The target is an acyl-CoA thioesterase from Acidobacteriota, possibly just one domain of the protein. The site is a stretch of β-strands and the loops beside them, and the binder is an 81-residue helical miniprotein.

Target sequence: MGVVYHANYLVWFEIGRTEFCRARGFSYRDMEENENAFLVVAESYCRYKAPAYYDDVLVVRTHITELRRRSLRFGYEIVRESDGVVIAEGETGHVVTDSTGRVRTFPPGFAELLLSAPSESENVGEPVPEDEPPL

Starting binder sequence: MSEEERRRFRRMQARRARRAFENVLEDIKNYSKEEQEELYEILEELVKHPFNPFYLLLFQAELLDGSSVESIREKVRRLIQ

The predicted pose of the binder on its target:
């Protein structure tokens, strides 16, 4: 009898978009500290497609579904590495703000990095923790 | 998170929500008066169901981009479905 893994896949999505950005040289810190620009999560959702079990290795795949002057949308797939089954899908919508919360444009050069080719693999694979209790 | 940290977090979130709402009201003024009437109706729907103050940032981004009223209406419908 397998133990069903019930994760908050939004954490997996965060890992995925962080690696997506890092692989393209996009620095959240530089944008915040040098440009007073913050990428705020304005919406998120997750659709569960299939159960995952402890000992499964899951890969989060991240892509941009929309990029505009003041906003960005990521799409995600969480896939079991062994058989390619889609475990979960999702999207997050993001808005650029200044430190006061007013919406602003991406600083010069930052949005262009998101469209560039990655310098290394951006997919993130992690084993499902063996000792995490099911929900 | 300590109780003090939770109180500080809630106050910060409330200030951000108030500012976002005020910003939206100001940015609606850049549309024609006819469009403003429609945008106020759309904003009213957004804040009723279910209210998420971060959705106001999405609304503001559309206004600043000069999006059409119909495009904004469709995006809000998707947010609140």
């Amino acid at each position: 009898m397998g133990v069903v893994y019930h994760a908050n896949y939004l954490v997996w999505f965060e890992i995925g978009r962080t690696e997506f950005c890092r692989a393209r040289g996009f620095s959240y810190r530089d944008m915040e500290e040098n440009e007073n620009a913050f990428l705020v999560v304005a919406e998120s959702y997750c659709r569960y497609k299939a159960p995952a079990y402890y000992d499964d290795v899951l890969v989060v795949r991240t892509h941009i579904t929309e990029l505009r002057r003041r906003s960005l949308r990521f799409g995600y797939e969480i896939v079991r590495e062994s058989d390619g089954v889609v475990i979960a899908e999702g999207e997050t919508g993001h808005v650029v703000t200044d430190s006061t919360g007013r919406v602003r444009t991406f600083p010069p050069g930052f949005a262009e990095l998101l469209l560039s080719a990655p310098s290394e693999s951006e997919n993130v694979g992690e084993p499902v923790p063996e000792d995490e209790p099911p929900l | 998170m300590s109780e003090e940290e939770r109180r500080r977090f809630r106050r910060m979130q409330a200030r951000r929500a108030r500012r976002a709402f005020e910003n939206v009201l100001e940015d609606i003024k850049n549309y024609s008066k006819e469009e403003q009437e429609e945008l106020y109706e759309i904003l009213e729907e957004l804040v009723k169901h279910p209210f998420n103050p971060f959705y106001l940032l999405l609304f503001q981004a559309e206004l600043l981009d000069g999006s059409s009223v119909e495009s904004i209406r469709e995006k809000v419908r998707r947010l609140i479905q």

The target's strands present V40, V41, A42, E43, R73, V95 and T97, while its loops supply R68 to R70 and T100 to V103. The binder meets this surface mainly with its third helix. All structures and mutation effects here are inferred from computer predictions, and none is measured. Mutations always refer to the binder, and each mutant is compared with the parent sequence, meaning the best design up to that point.

F54→N is predicted to strengthen binding. In the binder's third helix, F54 lies against target V40 and A42. Asparagine gives up V40 but keeps A42 and forms a hydrogen bond to the backbone of target V41. A strand backbone with a free polar group suits a small amide, which probably explains why it outdoes the bigger, greasier ring. N54 goes into the parent sequence.

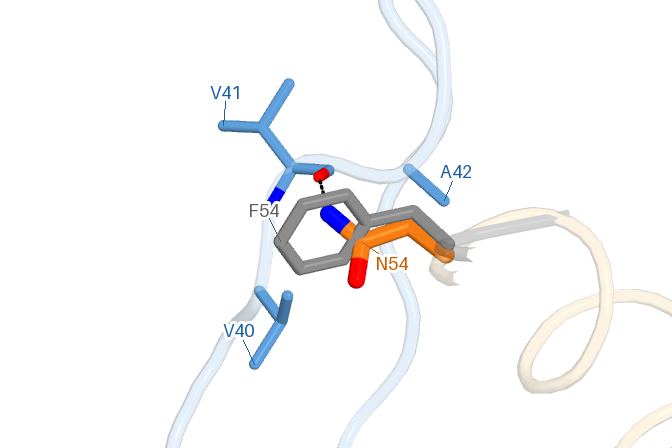
F54→N beside target V40, V41 and A42, with the old side chain in gray, the new one in orange and target residues in blue. Throughout, dashed lines are the polar contacts of just the one model drawn; the description keeps to bonds found in a majority of the models.

L57→H + A61→M is predicted to be severely damaging. In the parent, L57 nestles among target V40, V95, T97 and V103, while A61, a helical turn along, just grazes R70, V95 and V103. The mutant has no reliable bound arrangement from which to read new contacts. A polar ring may suit that hydrophobic patch poorly, or methionine may be too large for its space, but the two effects cannot be separated. Both are dropped.

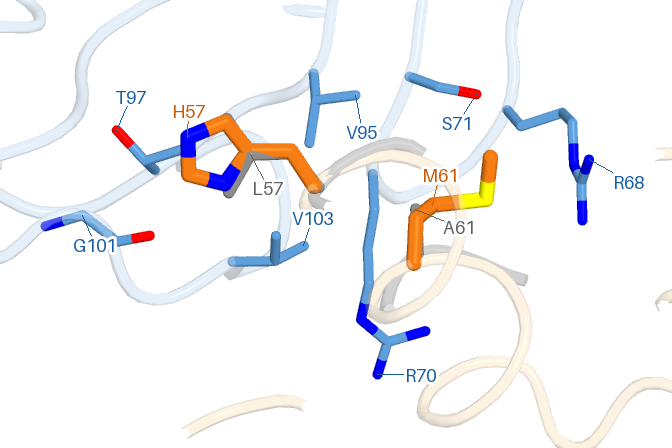
L57→H + A61→M, with target residues including R70, V95, T97 and V103.

With L64→F, binding is predicted to weaken. L64, also in the third helix, rests against target R70 and V103 and hydrogen-bonds to R70 through its backbone. Phenylalanine reaches further, adding R69, R104 and T105, but the backbone bond to R70 now comes from binder A61. Meanwhile binder L57 loses V103, L58 loses V95, and S67 loses its hydrogen bond to R68. The ring seems to gain its extra surface by shifting the helix out of a better fit, so leucine stays.

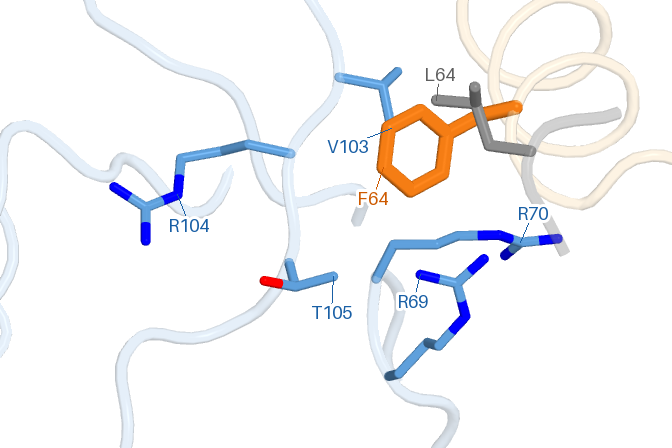
L64→F with target R69, R70, V103, R104 and T105.

N52→M is predicted to be damaging. N52 sits in the loop before the third helix and only brushes target A42. Methionine finds no lasting partner, and the bond between binder S67 and target R68 disappears. Asparagine may help shape the loop, though the contacts do not really explain the result. The parent is unchanged.

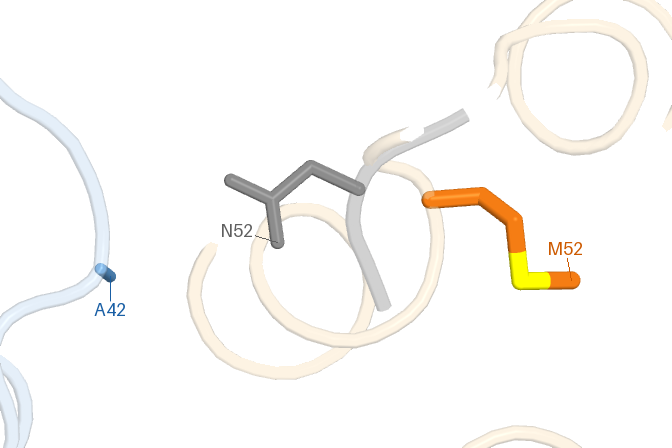
N52→M near target A42.

L64→E is predicted to weaken binding sharply. The leucine contacts with target R70 and V103 give way to a complex that cannot be modelled with confidence. Glutamate might look attractive near so many arginines, but this position apparently needs a fitted hydrophobic group more than a complementary charge. It is not kept.

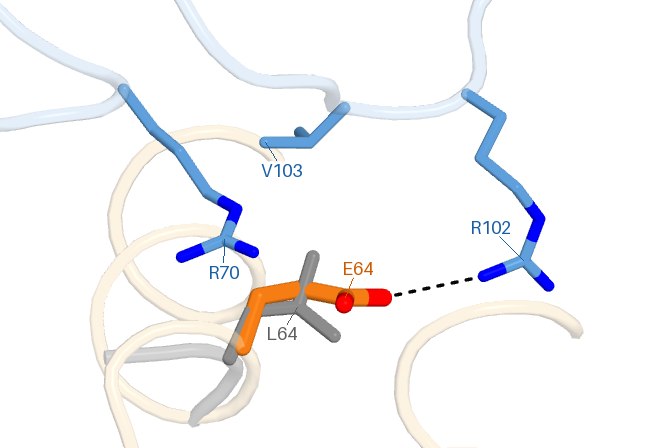
L64→E with target R70, R102 and V103.

The mutation K75→Y is predicted to be damaging. K75, in the fourth helix, has no persistent contact, although it lies near the like-charged target R68 in the starting model. Tyrosine only skims target E43 and R73, and binder S67 again loses its bond to R68. Removing a possible repulsion evidently does not guarantee a gain, and the cause of the loss is unclear. Lysine remains.

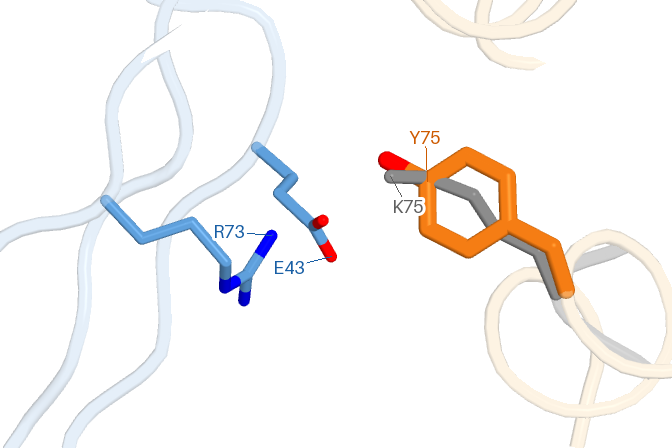
K75→Y near target E43 and R73.

L57→G is predicted to weaken binding drastically. Glycine removes the side chain that covers target V40, V95, T97 and V103, and no dependable binding mode remains. It also tends to destabilize helices, so lost packing and a looser helix could both contribute. L57 is retained, and it looks like an anchor of the interface.

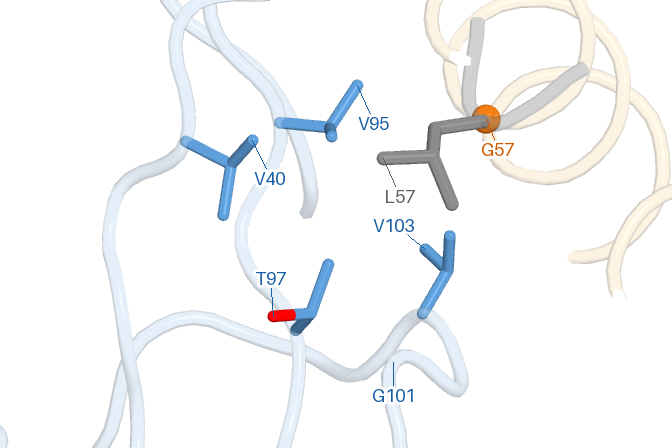
L57→G with target V40, V95, T97, G101 and V103.

For L64→I, the prediction is much weaker binding. Where leucine sits against target R70 and V103, its isomer yields no trustworthy placement of the binder. Isoleucine has the same size and similar hydrophobicity, but it branches next to the backbone and is less comfortable in a helix. Shape therefore seems to matter here, and the parent keeps leucine.

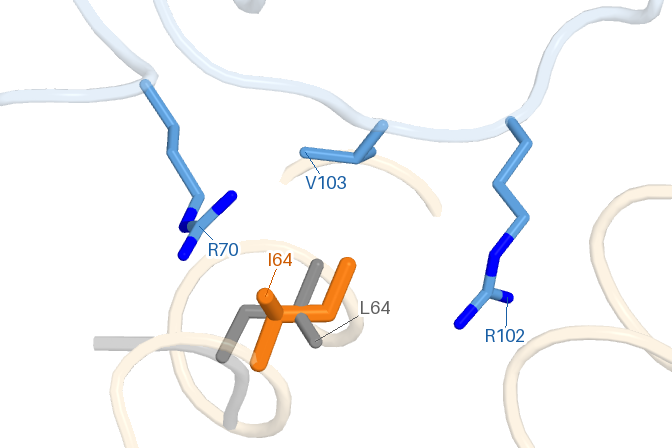
L64→I with target R70, R102 and V103.

E62→A + S67→D is predicted to be advantageous. Alanine gives up the salt bridge from E62 to target R68, while in the loop after the third helix, aspartate turns the S67 hydrogen bond to R68 into a salt bridge. Binder D65 also settles against R68 and loses its salt bridge to R69. In effect an acidic group has moved, plausibly to a better spot for meeting R68. Neither mutation can be credited alone, and both join the parent sequence.

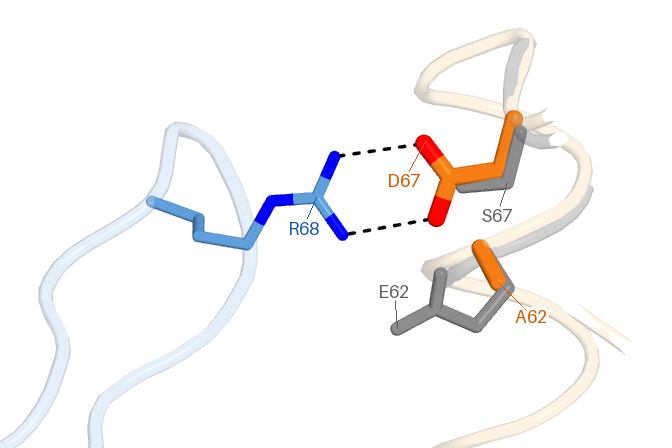
E62→A + S67→D around target R68.

S32→P is predicted to be tolerated, with no clear change in binding. Neither serine nor proline makes a lasting target contact from this loop between the first two helices. A loop can often accommodate proline's rigid backbone, but with nothing gained, S32 stays.

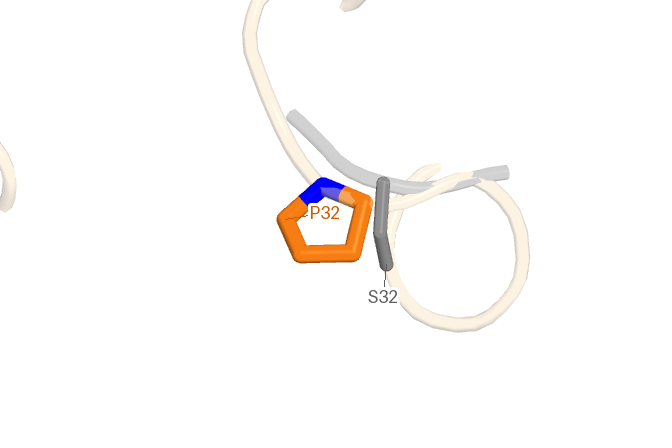
S32→P, with no target residue close enough to be drawn.

L64→M is predicted to weaken binding. Methionine keeps the contacts with target R70 and V103, including the backbone hydrogen bond, so a change of partners cannot be the reason. Its flexible, unbranched chain may fill the space less snugly. Taken with phenylalanine, glutamate and isoleucine, this suggests a spot closely matched to leucine, which is kept.

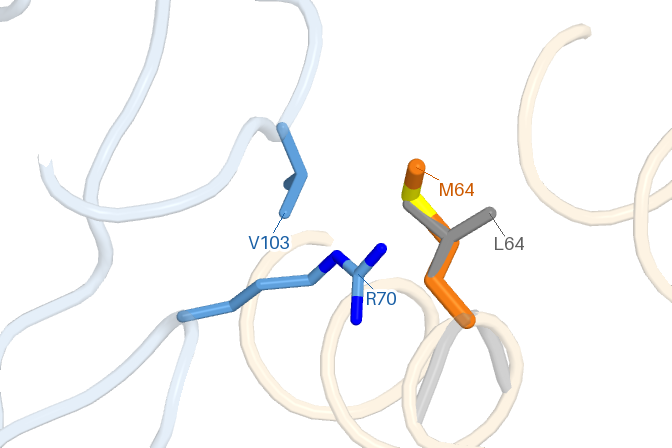
L64→M with target R70 and V103.

A20→Y is predicted to strengthen binding. From the first helix, alanine makes no consistent contact with the target, whereas tyrosine reaches across to lie against target G101. Glycine has no side chain, leaving its backbone open to a flat ring, so the likely benefit is extra buried surface at the rim of the site. Y20 becomes part of the parent sequence.

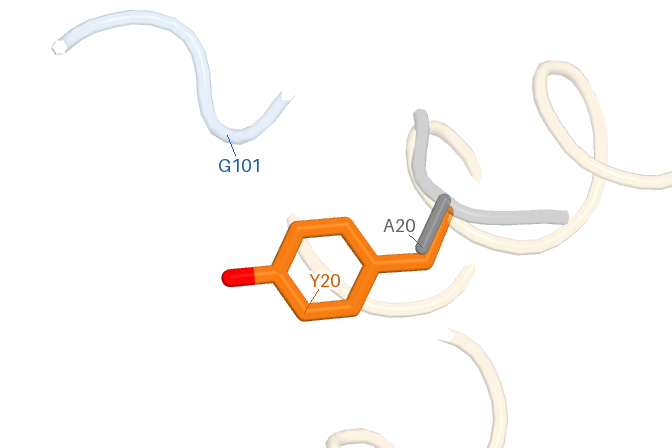
A20→Y beside target G101.

R77→K leaves predicted binding about where it was. This fourth-helix position engages the target with neither side chain, and the swap preserves its positive charge. The parent keeps arginine.

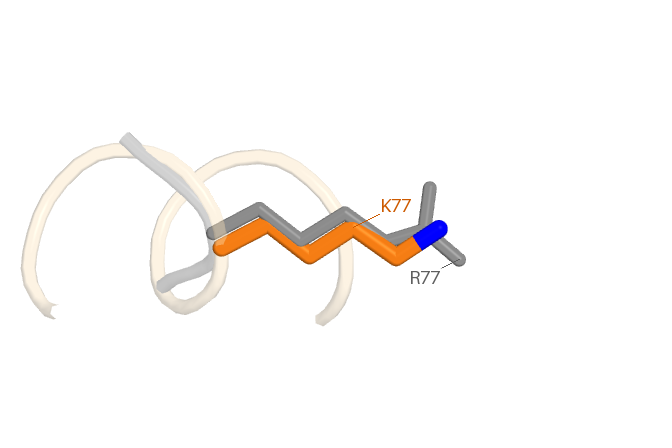
R77→K, with no target residue near enough to show.

A61→L + R78→M is predicted to be highly damaging. Leucine presses against target R70 and S71, where alanine only lightly met R70, V95 and V103. Binder L57 loses V103, L58 loses V95, and D65 no longer lies against R68. In the fourth helix, R78 forms a salt bridge with target E43, despite the nearby positive R73, and methionine makes no stable contact in its place. A larger residue at 61 could be wedging the third helix away, but the lost salt bridge may contribute too. Neither is adopted.

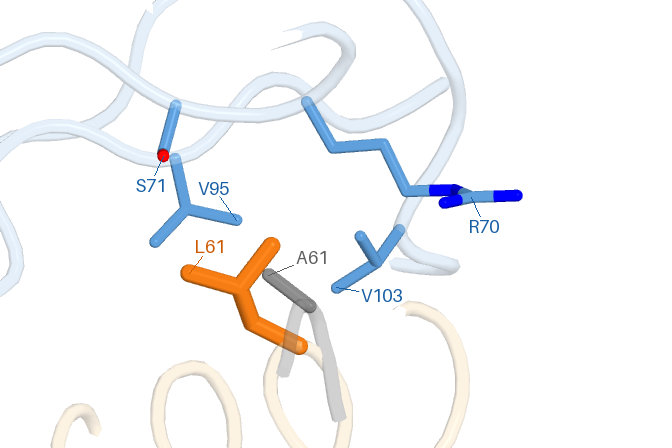
A61→L with target R70, S71, V95 and V103.

R10→E is predicted to be neutral. Neither residue has a regular target partner from this part of the first helix, which probably explains why even a charge reversal matters so little. R10 is left in place.

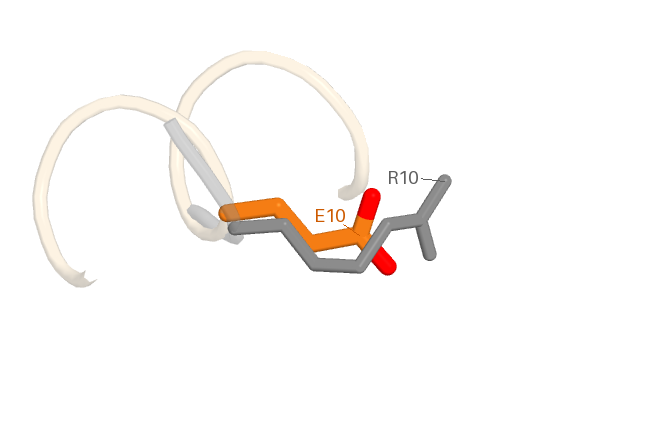
R10→E, with no target residue within drawing range.

K33→E + R77→K is predicted to be tolerated, with binding essentially unchanged. These positions, in the second and fourth helices, stay out of steady contact before and after. Along with R10→E, this suggests that simply making the binder more negative does little for this arginine-rich site. The parent stands.

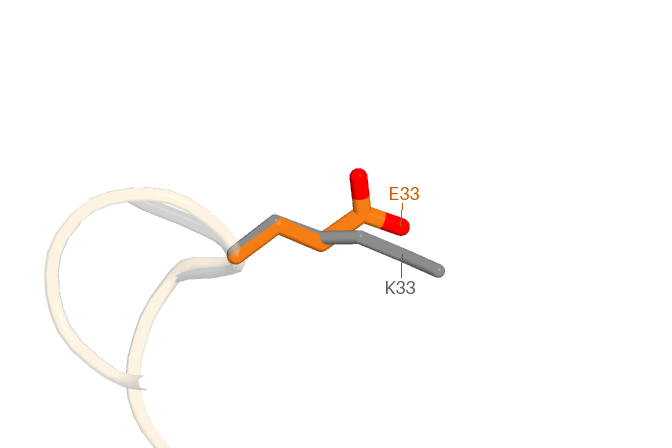
K33→E, with no target residue close by.

D67→Q is predicted to be damaging. The salt bridge to target R68 shrinks to a glancing touch. Binder D65 also loses its packing and salt bridge with R68, and Q60 loses its hydrogen bond to the backbone of target V103. The short, charged aspartate appears to organize its neighbors in a way the longer, neutral glutamine cannot, so D67 stays.

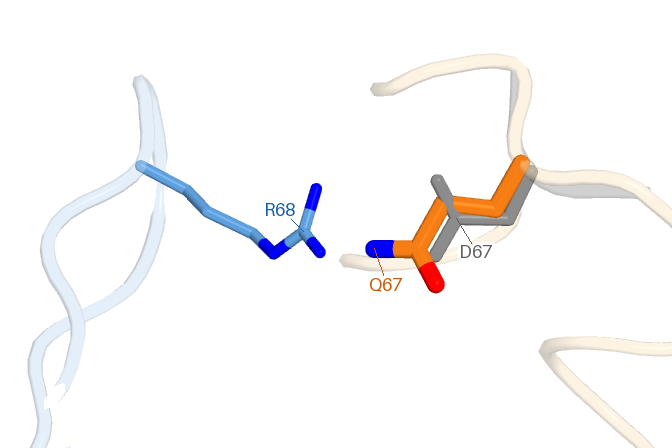
D67→Q beside target R68.

R19→N + R78→K is predicted to make no appreciable difference. In the first helix, R19 rests against target T100, and asparagine replaces that contact with a hydrogen bond to the T100 backbone. Lysine at 78 loses the salt bridge to target E43 but also the close approach to R73. That bridge may be dispensable, or a gain and a loss may cancel. Neither mutation is carried forward.

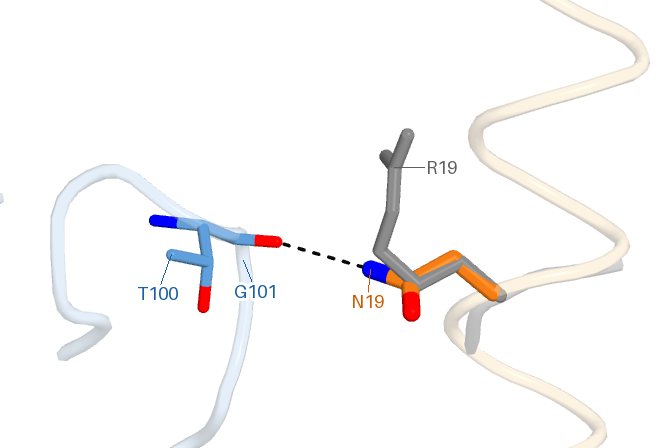
R19→N near target T100 and G101.

The best design overall carries A20→Y + F54→N + E62→A + S67→D. It is predicted to bind far better than the starting design, with a confidently modelled interface.

Final binder sequence: MSEEERRRFRRMQARRARRYFENVLEDIKNYSKEEQEELYEILEELVKHPFNPNYLLLFQAALLDGDSVESIREKVRRLIQ

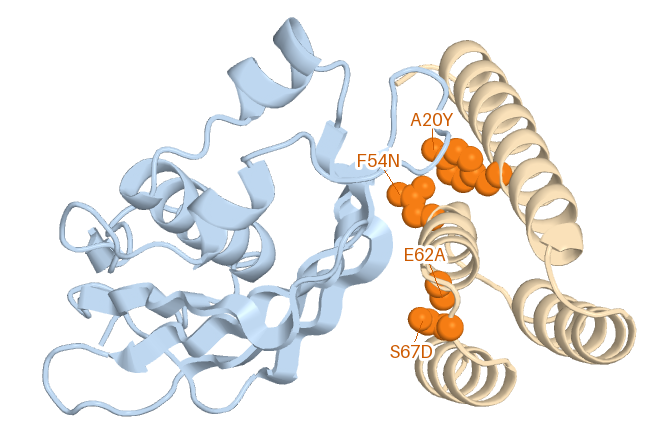
The final complex, with the target in pale blue, the binder in pale orange and side chains that differ from the start as orange spheres.

For this target, the predictions favor a helix with a closely fitted hydrophobic face: binder L57 over target V40, V95, T97 and V103, L58 beside it on A42, E43 and V95, and specifically leucine at 64 against R70 and V103. Around that core, they favor polar side chains that reach the target's backbone, with N54 bonding to V41 and Q60 to V103. The target's arginines are met by well-placed acids, with binder D65 and D67 at R68, D65 also at R70, and D27 at R102. At the rim, a tyrosine at binder position 20 usefully covers target G101.

The predictions argue against stripping the side chain from 57, replacing L64 even with a close relative, swapping D67 for a neutral amide, or putting methionine at 52 or tyrosine at 75. Keeping 61 small looks prudent, though larger residues there appear only alongside other mutations. The changes at 10, 32, 33 and 77, away from the interface, offer no predicted gain.